# Tuning a nanobody against a Bartonella Maf protein

The target is a Maf family protein from Bartonella raoultii, or possibly one domain of it. The site spans a helix face, a neighboring loop and the strands near the end of the chain. The binder is a 124-residue nanobody, numbered sequentially rather than by an antibody scheme.

Target sequence: MEINRLILASLSSYRAQLLKKAGLSFFTKEASFDEREIEQTGKTKTPKELSCFLASAKAKNVSDCYCDSLVIGCDQVLDLEGKVLHKVTNSKEAHQRLRDLSGKKHSLHSAVALFQNGQEIWVES

Starting nanobody: QVQLVESGGGLVQAGGSLRLSCAASRRISDFWAVAWFRQAPGKEREFVAKINLVTEVLTYGDSVKGRFTISRDNAEYLVYLQMDSLKPEDTAVYYCAAALKSGRLLLPERYDYWGQGTQVTVSS

Folding the sequences together gives this model.
Amino acid sequence: MEINRLILASLSSYRAQLLKKAGLSFFTKEASFDEREIEQTGKTKTPKELSCFLASAKAKNVSDCYCDSLVIGCDQVLDLEGKVLHKVTNSKEAHQRLRDLSGKKHSLHSAVALFQNGQEIWVES
Amino acid sequence: QVQLVESGGGLVQAGGSLRLSCAASRRISDFWAVAWFRQAPGKEREFVAKINLVTEVLTYGDSVKGRFTISRDNAEYLVYLQMDSLKPEDTAVYYCAAALKSGRLLLPERYDYWGQGTQVTVSS
Repeated sequence: MEINRLILASLSSYRAQLLKKAGLSFFTKEASFDEREIEQTGKTKTPKELSCFLASAKAKNVSDCYCDSLVIGCDQVLDLEGKVLHKVTNSKEAHQRLRDLSGKKHSLHSAVALFQNGQEIWVES
Repeated sequence: QVQLVESGGGLVQAGGSLRLSCAASRRISDFWAVAWFRQAPGKEREFVAKINLVTEVLTYGDSVKGRFTISRDNAEYLVYLQMDSLKPEDTAVYYCAAALKSGRLLLPERYDYWGQGTQVTVSS
């Protein structure tokens, strides 16, 4: 199958710069995503599994709209001893986050998903 | 320790339908993916359909898109392949397979457990 174009399913300038440094030419498109599904699926998935699920959901969402384009989805999940830690929204939360992390083992799970025509080609973490 | 047992194969006329079942000895959510592959005489094993149990995405081979549907039961011990609008080209032994790890799960070598297979024969 001829690949018509590469799409990054993210508006993150950081992720776009990483792909540009790798020598890739691509377009960017923001995934349209139901936040309620994320909250519900987080209850049953490990942090690593959640990163794969979210990367896949973003890639699939964009891939469904762009026929024959190869779509990359990405996600990162912070894991503190098996618990998913969400982005902080204020300085009080940030301070608490630093206390919670102090002296504890944490992990950052990064996942990449590759989709075409709404079909999963590869998912890795 | 994992057993996969296929059932539901048989002889059917072109245009007909069959439903295959794969019974697992463990909950299917314990796997990354469960897939159906098929092998016709003299041909390589071909990917048919997959359910990724982590991403929850369904994937189909090009030759079966729109005709076949993969699903699972509520108890999560059975995976089904509903095969509609069957063609003589669908004649093959159908295998259920399960994978423990992520990766390129369209490739049969990525699957850790395999059933014995069930014959599907589509007459014209």

Every structure and binding effect here, however plausible, is a prediction and has not been measured. Each design is built on the best one so far, called the baseline, and compared with it.

## 1. N52L

Consider N52L in the binder's CDR2, where the asparagine hydrogen bonds to target E120 and rests against it. Predicted affinity falls far below the baseline. No reliable binding pose emerges. Leucine is similar in size but cannot hydrogen bond through its side chain, so the target's carboxylate probably needs a polar partner here.

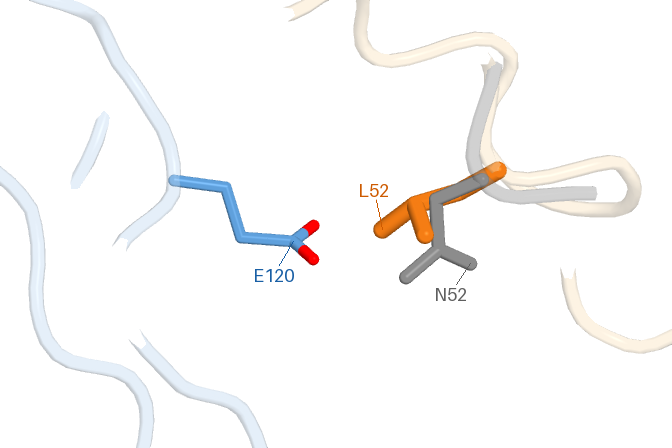
N52L is overlaid on the earlier pose near target E120, with the old side chain gray, the new one orange and the target blue. In every panel, a dashed line is a polar contact in that particular model; only those that persist from model to model count as bonds in the text.

## 2. L53S

Given L53S, which replaces a CDR2 leucine that only grazes target K45, the variant is expected to surpass the baseline in binding. Serine grazes K45 too, so contacts don't explain the gain. A small polar residue may simply suit this spot at the rim. L53S joins the baseline.

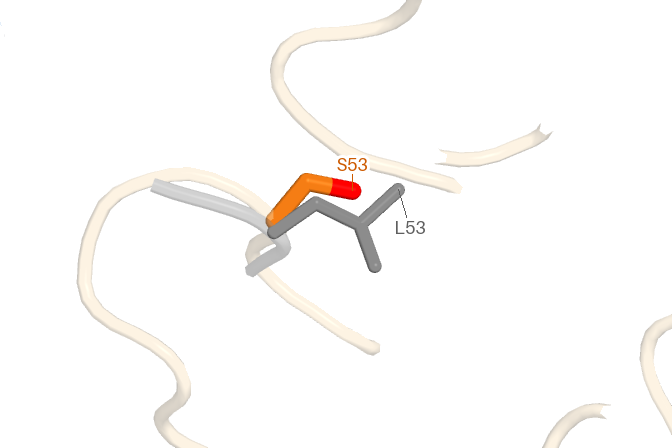
The L53S change is shown, with no target residue near enough to draw.

## 3. G103Y + R104Y + L106R

These changes all sit in the binder's CDR3. G103 forms a backbone-to-backbone hydrogen bond with target V123, R104 lies against target W122, and L106 brushes target E120 and I121.

The modelled grip loosens sharply, and the nanobody finds no convincing pose. Replacing a flexible glycine could disturb the backbone pairing, but no single change can be blamed.

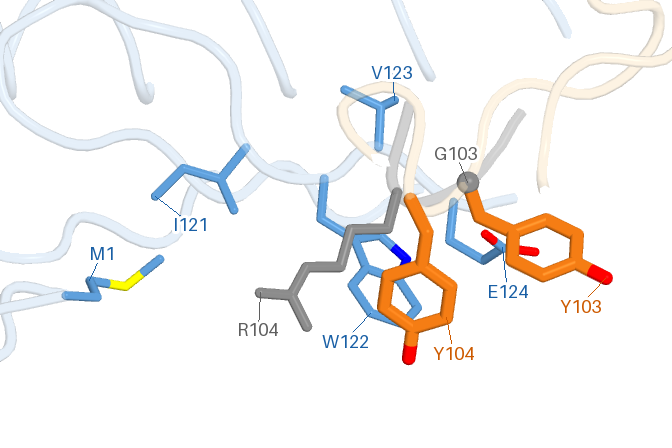
G103Y and R104Y are overlaid on the earlier pose, with target M1, I121, W122, V123 and E124.

## 4. L106W

Consider L106W alone, at the CDR3 leucine that lightly touches target E120 and I121. Computed affinity is far lower than the baseline's. There is no dependable pose to explain why, though the loop, with its present neighbors, may struggle to seat the large ring.

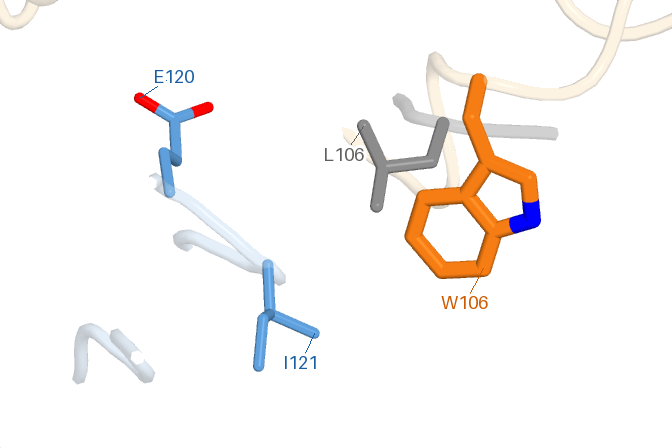
L106W is shown beside target E120 and I121.

## 5. T55A

The binder's T55, in CDR2, nestles against target S56 and V123 and hydrogen bonds to target E120. Given T55A, the variant is expected to fall short of the baseline.

Alanine only skims target F53, S56 and E120. Threonine offers both a hydroxyl for bonding and a methyl for packing, and losing them likely accounts for the drop.

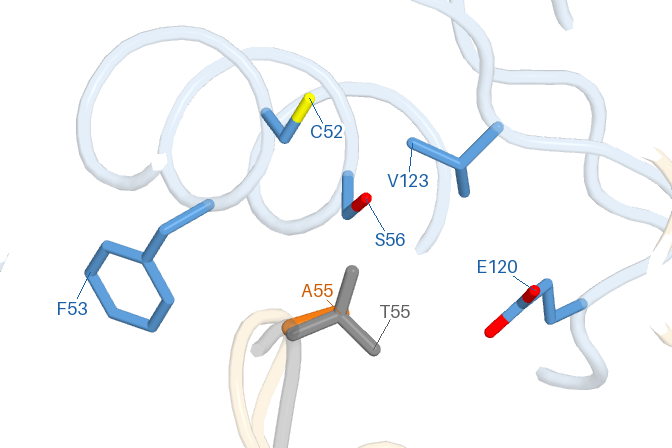
T55A is shown among target C52, F53, S56, E120 and V123.

## 6. L105F

L105F puts an aromatic ring in place of a CDR3 leucine that makes glancing contact with target I121. The predicted grip becomes much looser, with no trustworthy pose. So light a contact hardly explains this, and the leucine may matter more for shaping its own loop.

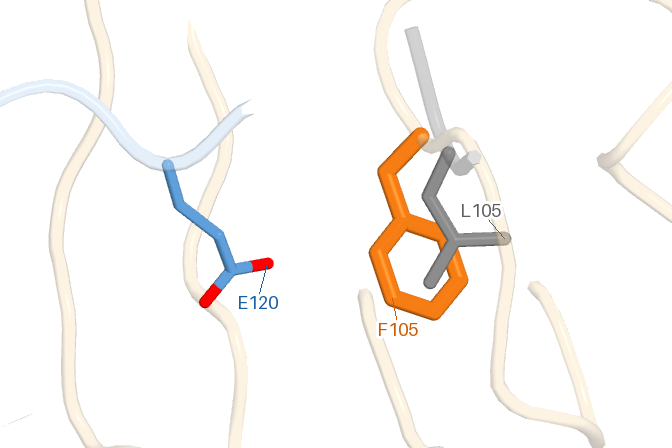
L105F is shown near target E120.

## 7. V54E + L58Y + S102I

Consider V54E + L58Y + S102I. In the binder's CDR2, V54 makes a backbone hydrogen bond with target K45 and leans on target E49, while L58 grazes target Q119. In CDR3, S102 skims target V123, E124 and S125.

Predicted affinity drops steeply, and no clear pose forms. Placing a glutamate beside target E49 could cause repulsion, though this design cannot separate that from the other changes.

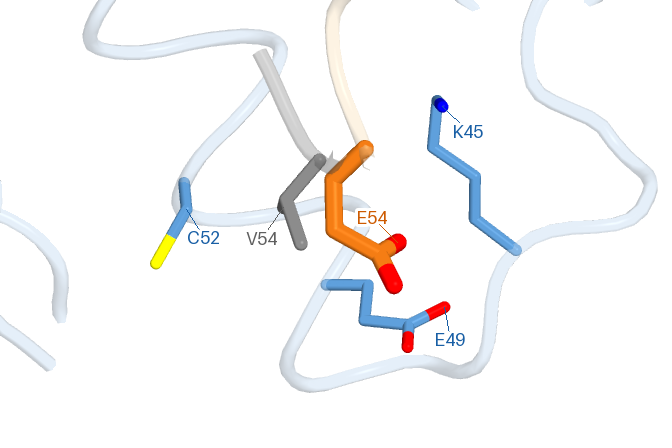
V54E is overlaid on the earlier pose, with target K45, E49 and C52.

## 8. W32V + V57Y + R104I

Each replaced binder residue packs against the target: W32 in CDR1 against C52, V57 in CDR2 against F115, and R104 in CDR3 against W122. Given these changes, the variant is expected to bind far less well than the baseline.

No credible pose results. Shrinking some side chains while enlarging another may spoil the fit, but their individual effects are unknown.

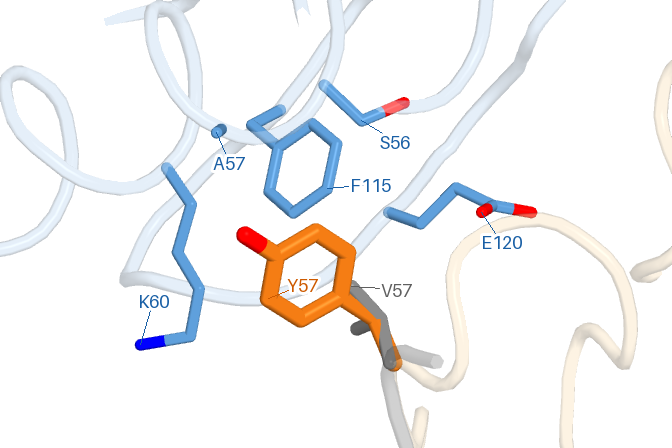
V57Y is shown with target S56, A57, K60, F115 and E120.

## 9. F31L

F31L trims a CDR1 phenylalanine that has no lasting contact with the target. The modelled grip tightens. Leucine makes no lasting contact either, so any benefit is presumably indirect, perhaps through the positioning of the binder's neighboring W32. F31L joins L53S in the baseline.

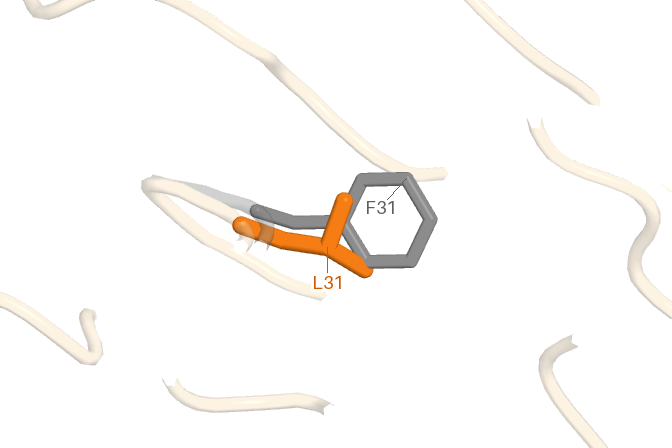
The F31L change is shown, with no target residue within drawing range.

## 10. L106W

Consider L106W again, now with F31L present. The binder's L106 still brushes target E120 and I121. Predicted affinity ends up far below the baseline.

This time there is a pose, but the tryptophan merely grazes target I121. In this setting, the extra bulk seems to buy no useful contact.

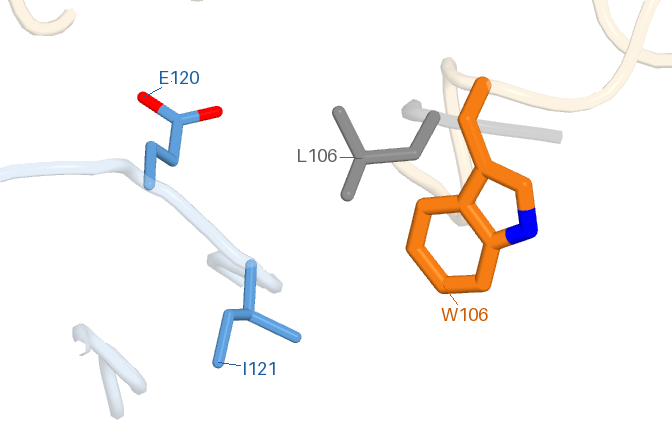
L106W is shown next to target E120 and I121.

## 11. R110D

Given R110D, a charge reversal at a CDR3 position with no persistent target contact, the variant is expected to trail the baseline. Aspartate also stays clear of the target, but the binder's T59 loses its packing against target Q119. That suggests a shift in the loops or in how the nanobody sits.

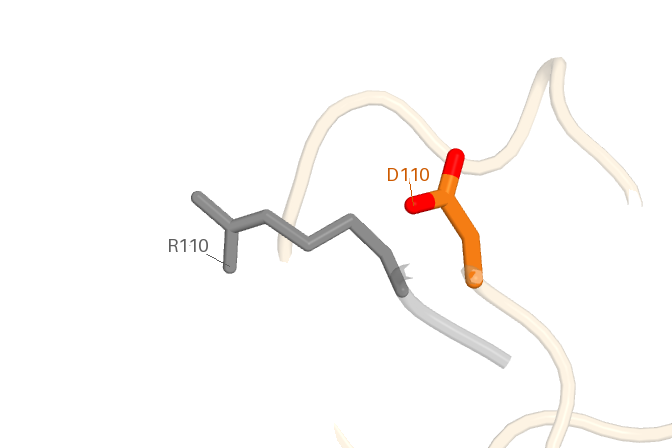
The R110D change is shown, with no target residue close enough to appear.

## 12. E56R

E56R reverses the charge of a CDR2 glutamate that forms a salt bridge with target K45 and lies against target F53. The computed grip loosens.

Arginine keeps the F53 packing and gains a hydrogen bond to the backbone of target T41. It also puts a positive charge near K45, and trading attraction for repulsion probably outweighs the new bond.

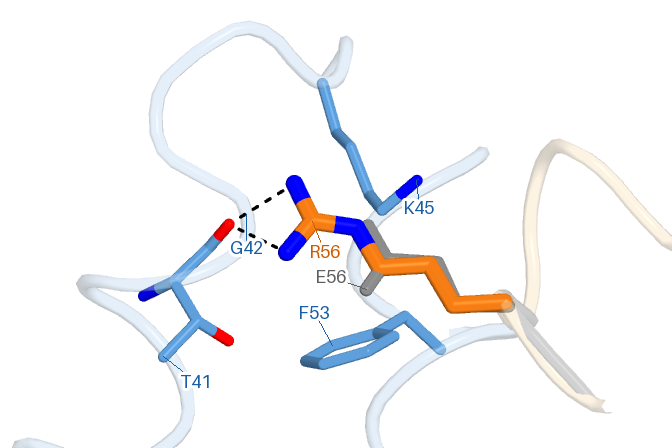
E56R is shown with target T41, G42, K45 and F53.

## 13. L106Y

Consider L106Y, a different aromatic replacement for the binder leucine that skims target E120 and I121. Predicted affinity is lower than the baseline's, though the drop is milder than with tryptophan alone.

Tyrosine does pack against target I121, so the contacts don't account for the loss. More contact need not mean a better design.

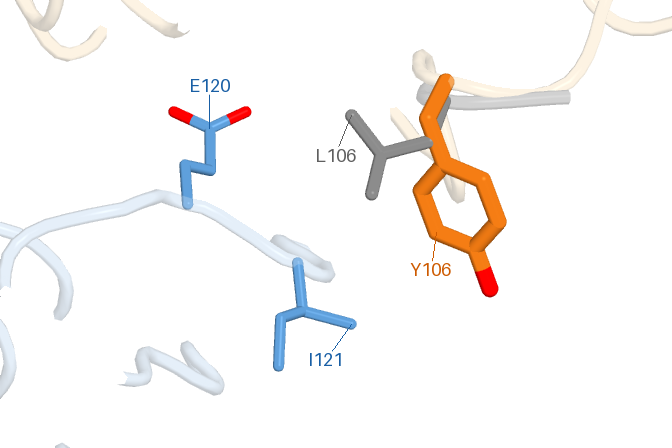
L106Y is shown beside target E120 and I121.

## 14. S53D

Given S53D, at the CDR2 serine that lightly touches target K45, the variant is expected to bind less well than the baseline. Aspartate only grazes the lysine and forms no salt bridge. It may pay the cost of bringing a charge to the interface without gaining a partner.

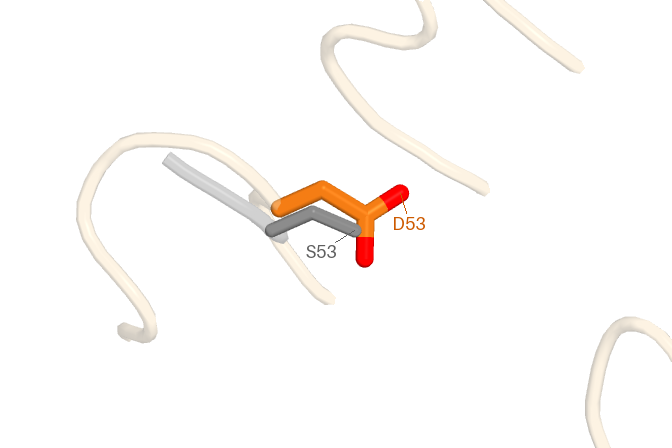
The S53D change is shown, with no target residue near enough to include.

## 15. V54E

V54E now comes alone, replacing the binder valine that rests on target E49 and makes a backbone hydrogen bond with target K45. The predicted grip weakens drastically, leaving no reliable pose.

This change is therefore enough to cause a loss as severe as that in design 7. Repulsion from target E49 is a likely reason, despite the lysine nearby.

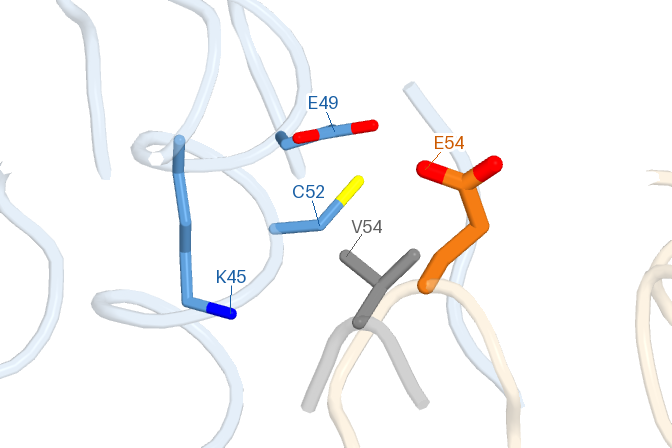
V54E is shown with target K45, E49 and C52.

## 16. K50R + R104Y + L106W

Consider K50R + R104Y + L106W. In the binder's CDR2, K50 forms a salt bridge with target E120. In CDR3, R104 lies against target W122, and L106 brushes target E120 and I121.

Predicted affinity rises above the baseline, and all three changes are kept. R50 preserves the salt bridge and adds a hydrogen bond to the backbone of target E120. Y104 packs against target I121 and W122. W106 now settles against target I121 and hydrogen bonds to the backbone of E120 and I121.

Tryptophan fared badly alone, so its new neighbors may help position it against the strand. The credit belongs to the combination.

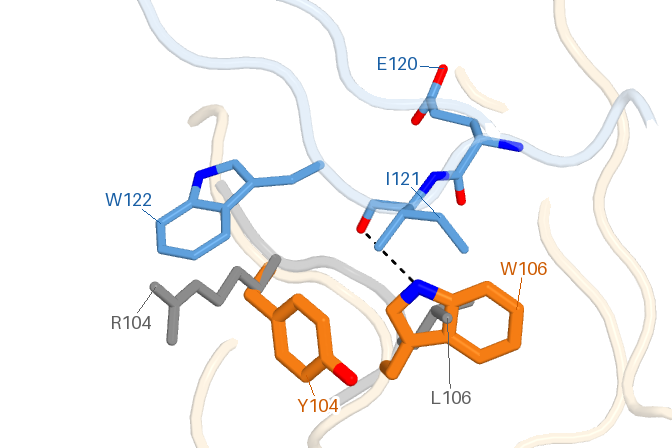
L106W and R104Y are shown with target E120, I121 and W122.

## The resulting nanobody

The best design carries F31L + K50R + L53S + R104Y + L106W. It is predicted to bind far better than the starting nanobody, with moderate confidence in the modelled interface.

Final sequence: QVQLVESGGGLVQAGGSLRLSCAASRRISDLWAVAWFRQAPGKEREFVARINSVTEVLTYGDSVKGRFTISRDNAEYLVYLQMDSLKPEDTAVYYCAAALKSGYLWLPERYDYWGQGTQVTVSS

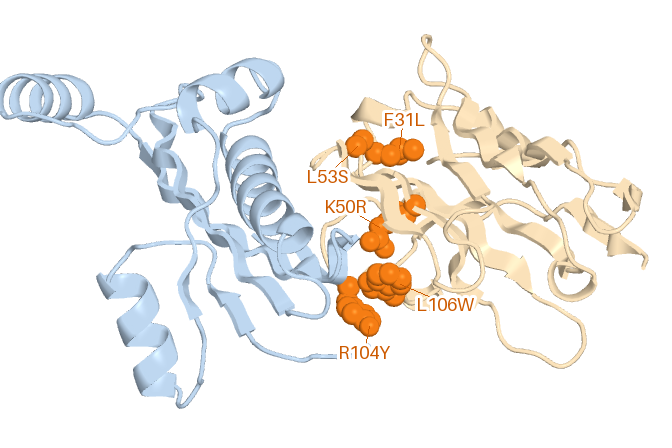
The whole final complex shows the target in pale blue and the binder in pale orange, with side chains that differ from the start as orange spheres.

## What this target wants

The predictions favor polar partners around target E120: a positive side chain at binder position 50, and hydrogen bonding from binder N52 and T55. Along the adjoining strand, they favor binder Y104 and W106 against target I121 and W122, introduced together with R50. Binder G103 pairs with the backbone of target V123, while binder T59 and Y60 hold target Q119.

On the helix side, the predictions favor a small, uncharged valine at binder 54 beside target E49, and an acid at binder 56 facing target K45. Binder W32 and V57 supply hydrophobic packing against target C52 and F115, though neither was tested alone. Away from the main contacts, leucine is preferred at binder 31, serine at 53 and arginine at 110.

The predictions argue against removing the polar groups at binder 52 or 55, placing acids at 53, 54 or 110, or putting arginine at 56. They also disfavor phenylalanine at binder 105, and an aromatic ring at 106 without the accompanying changes.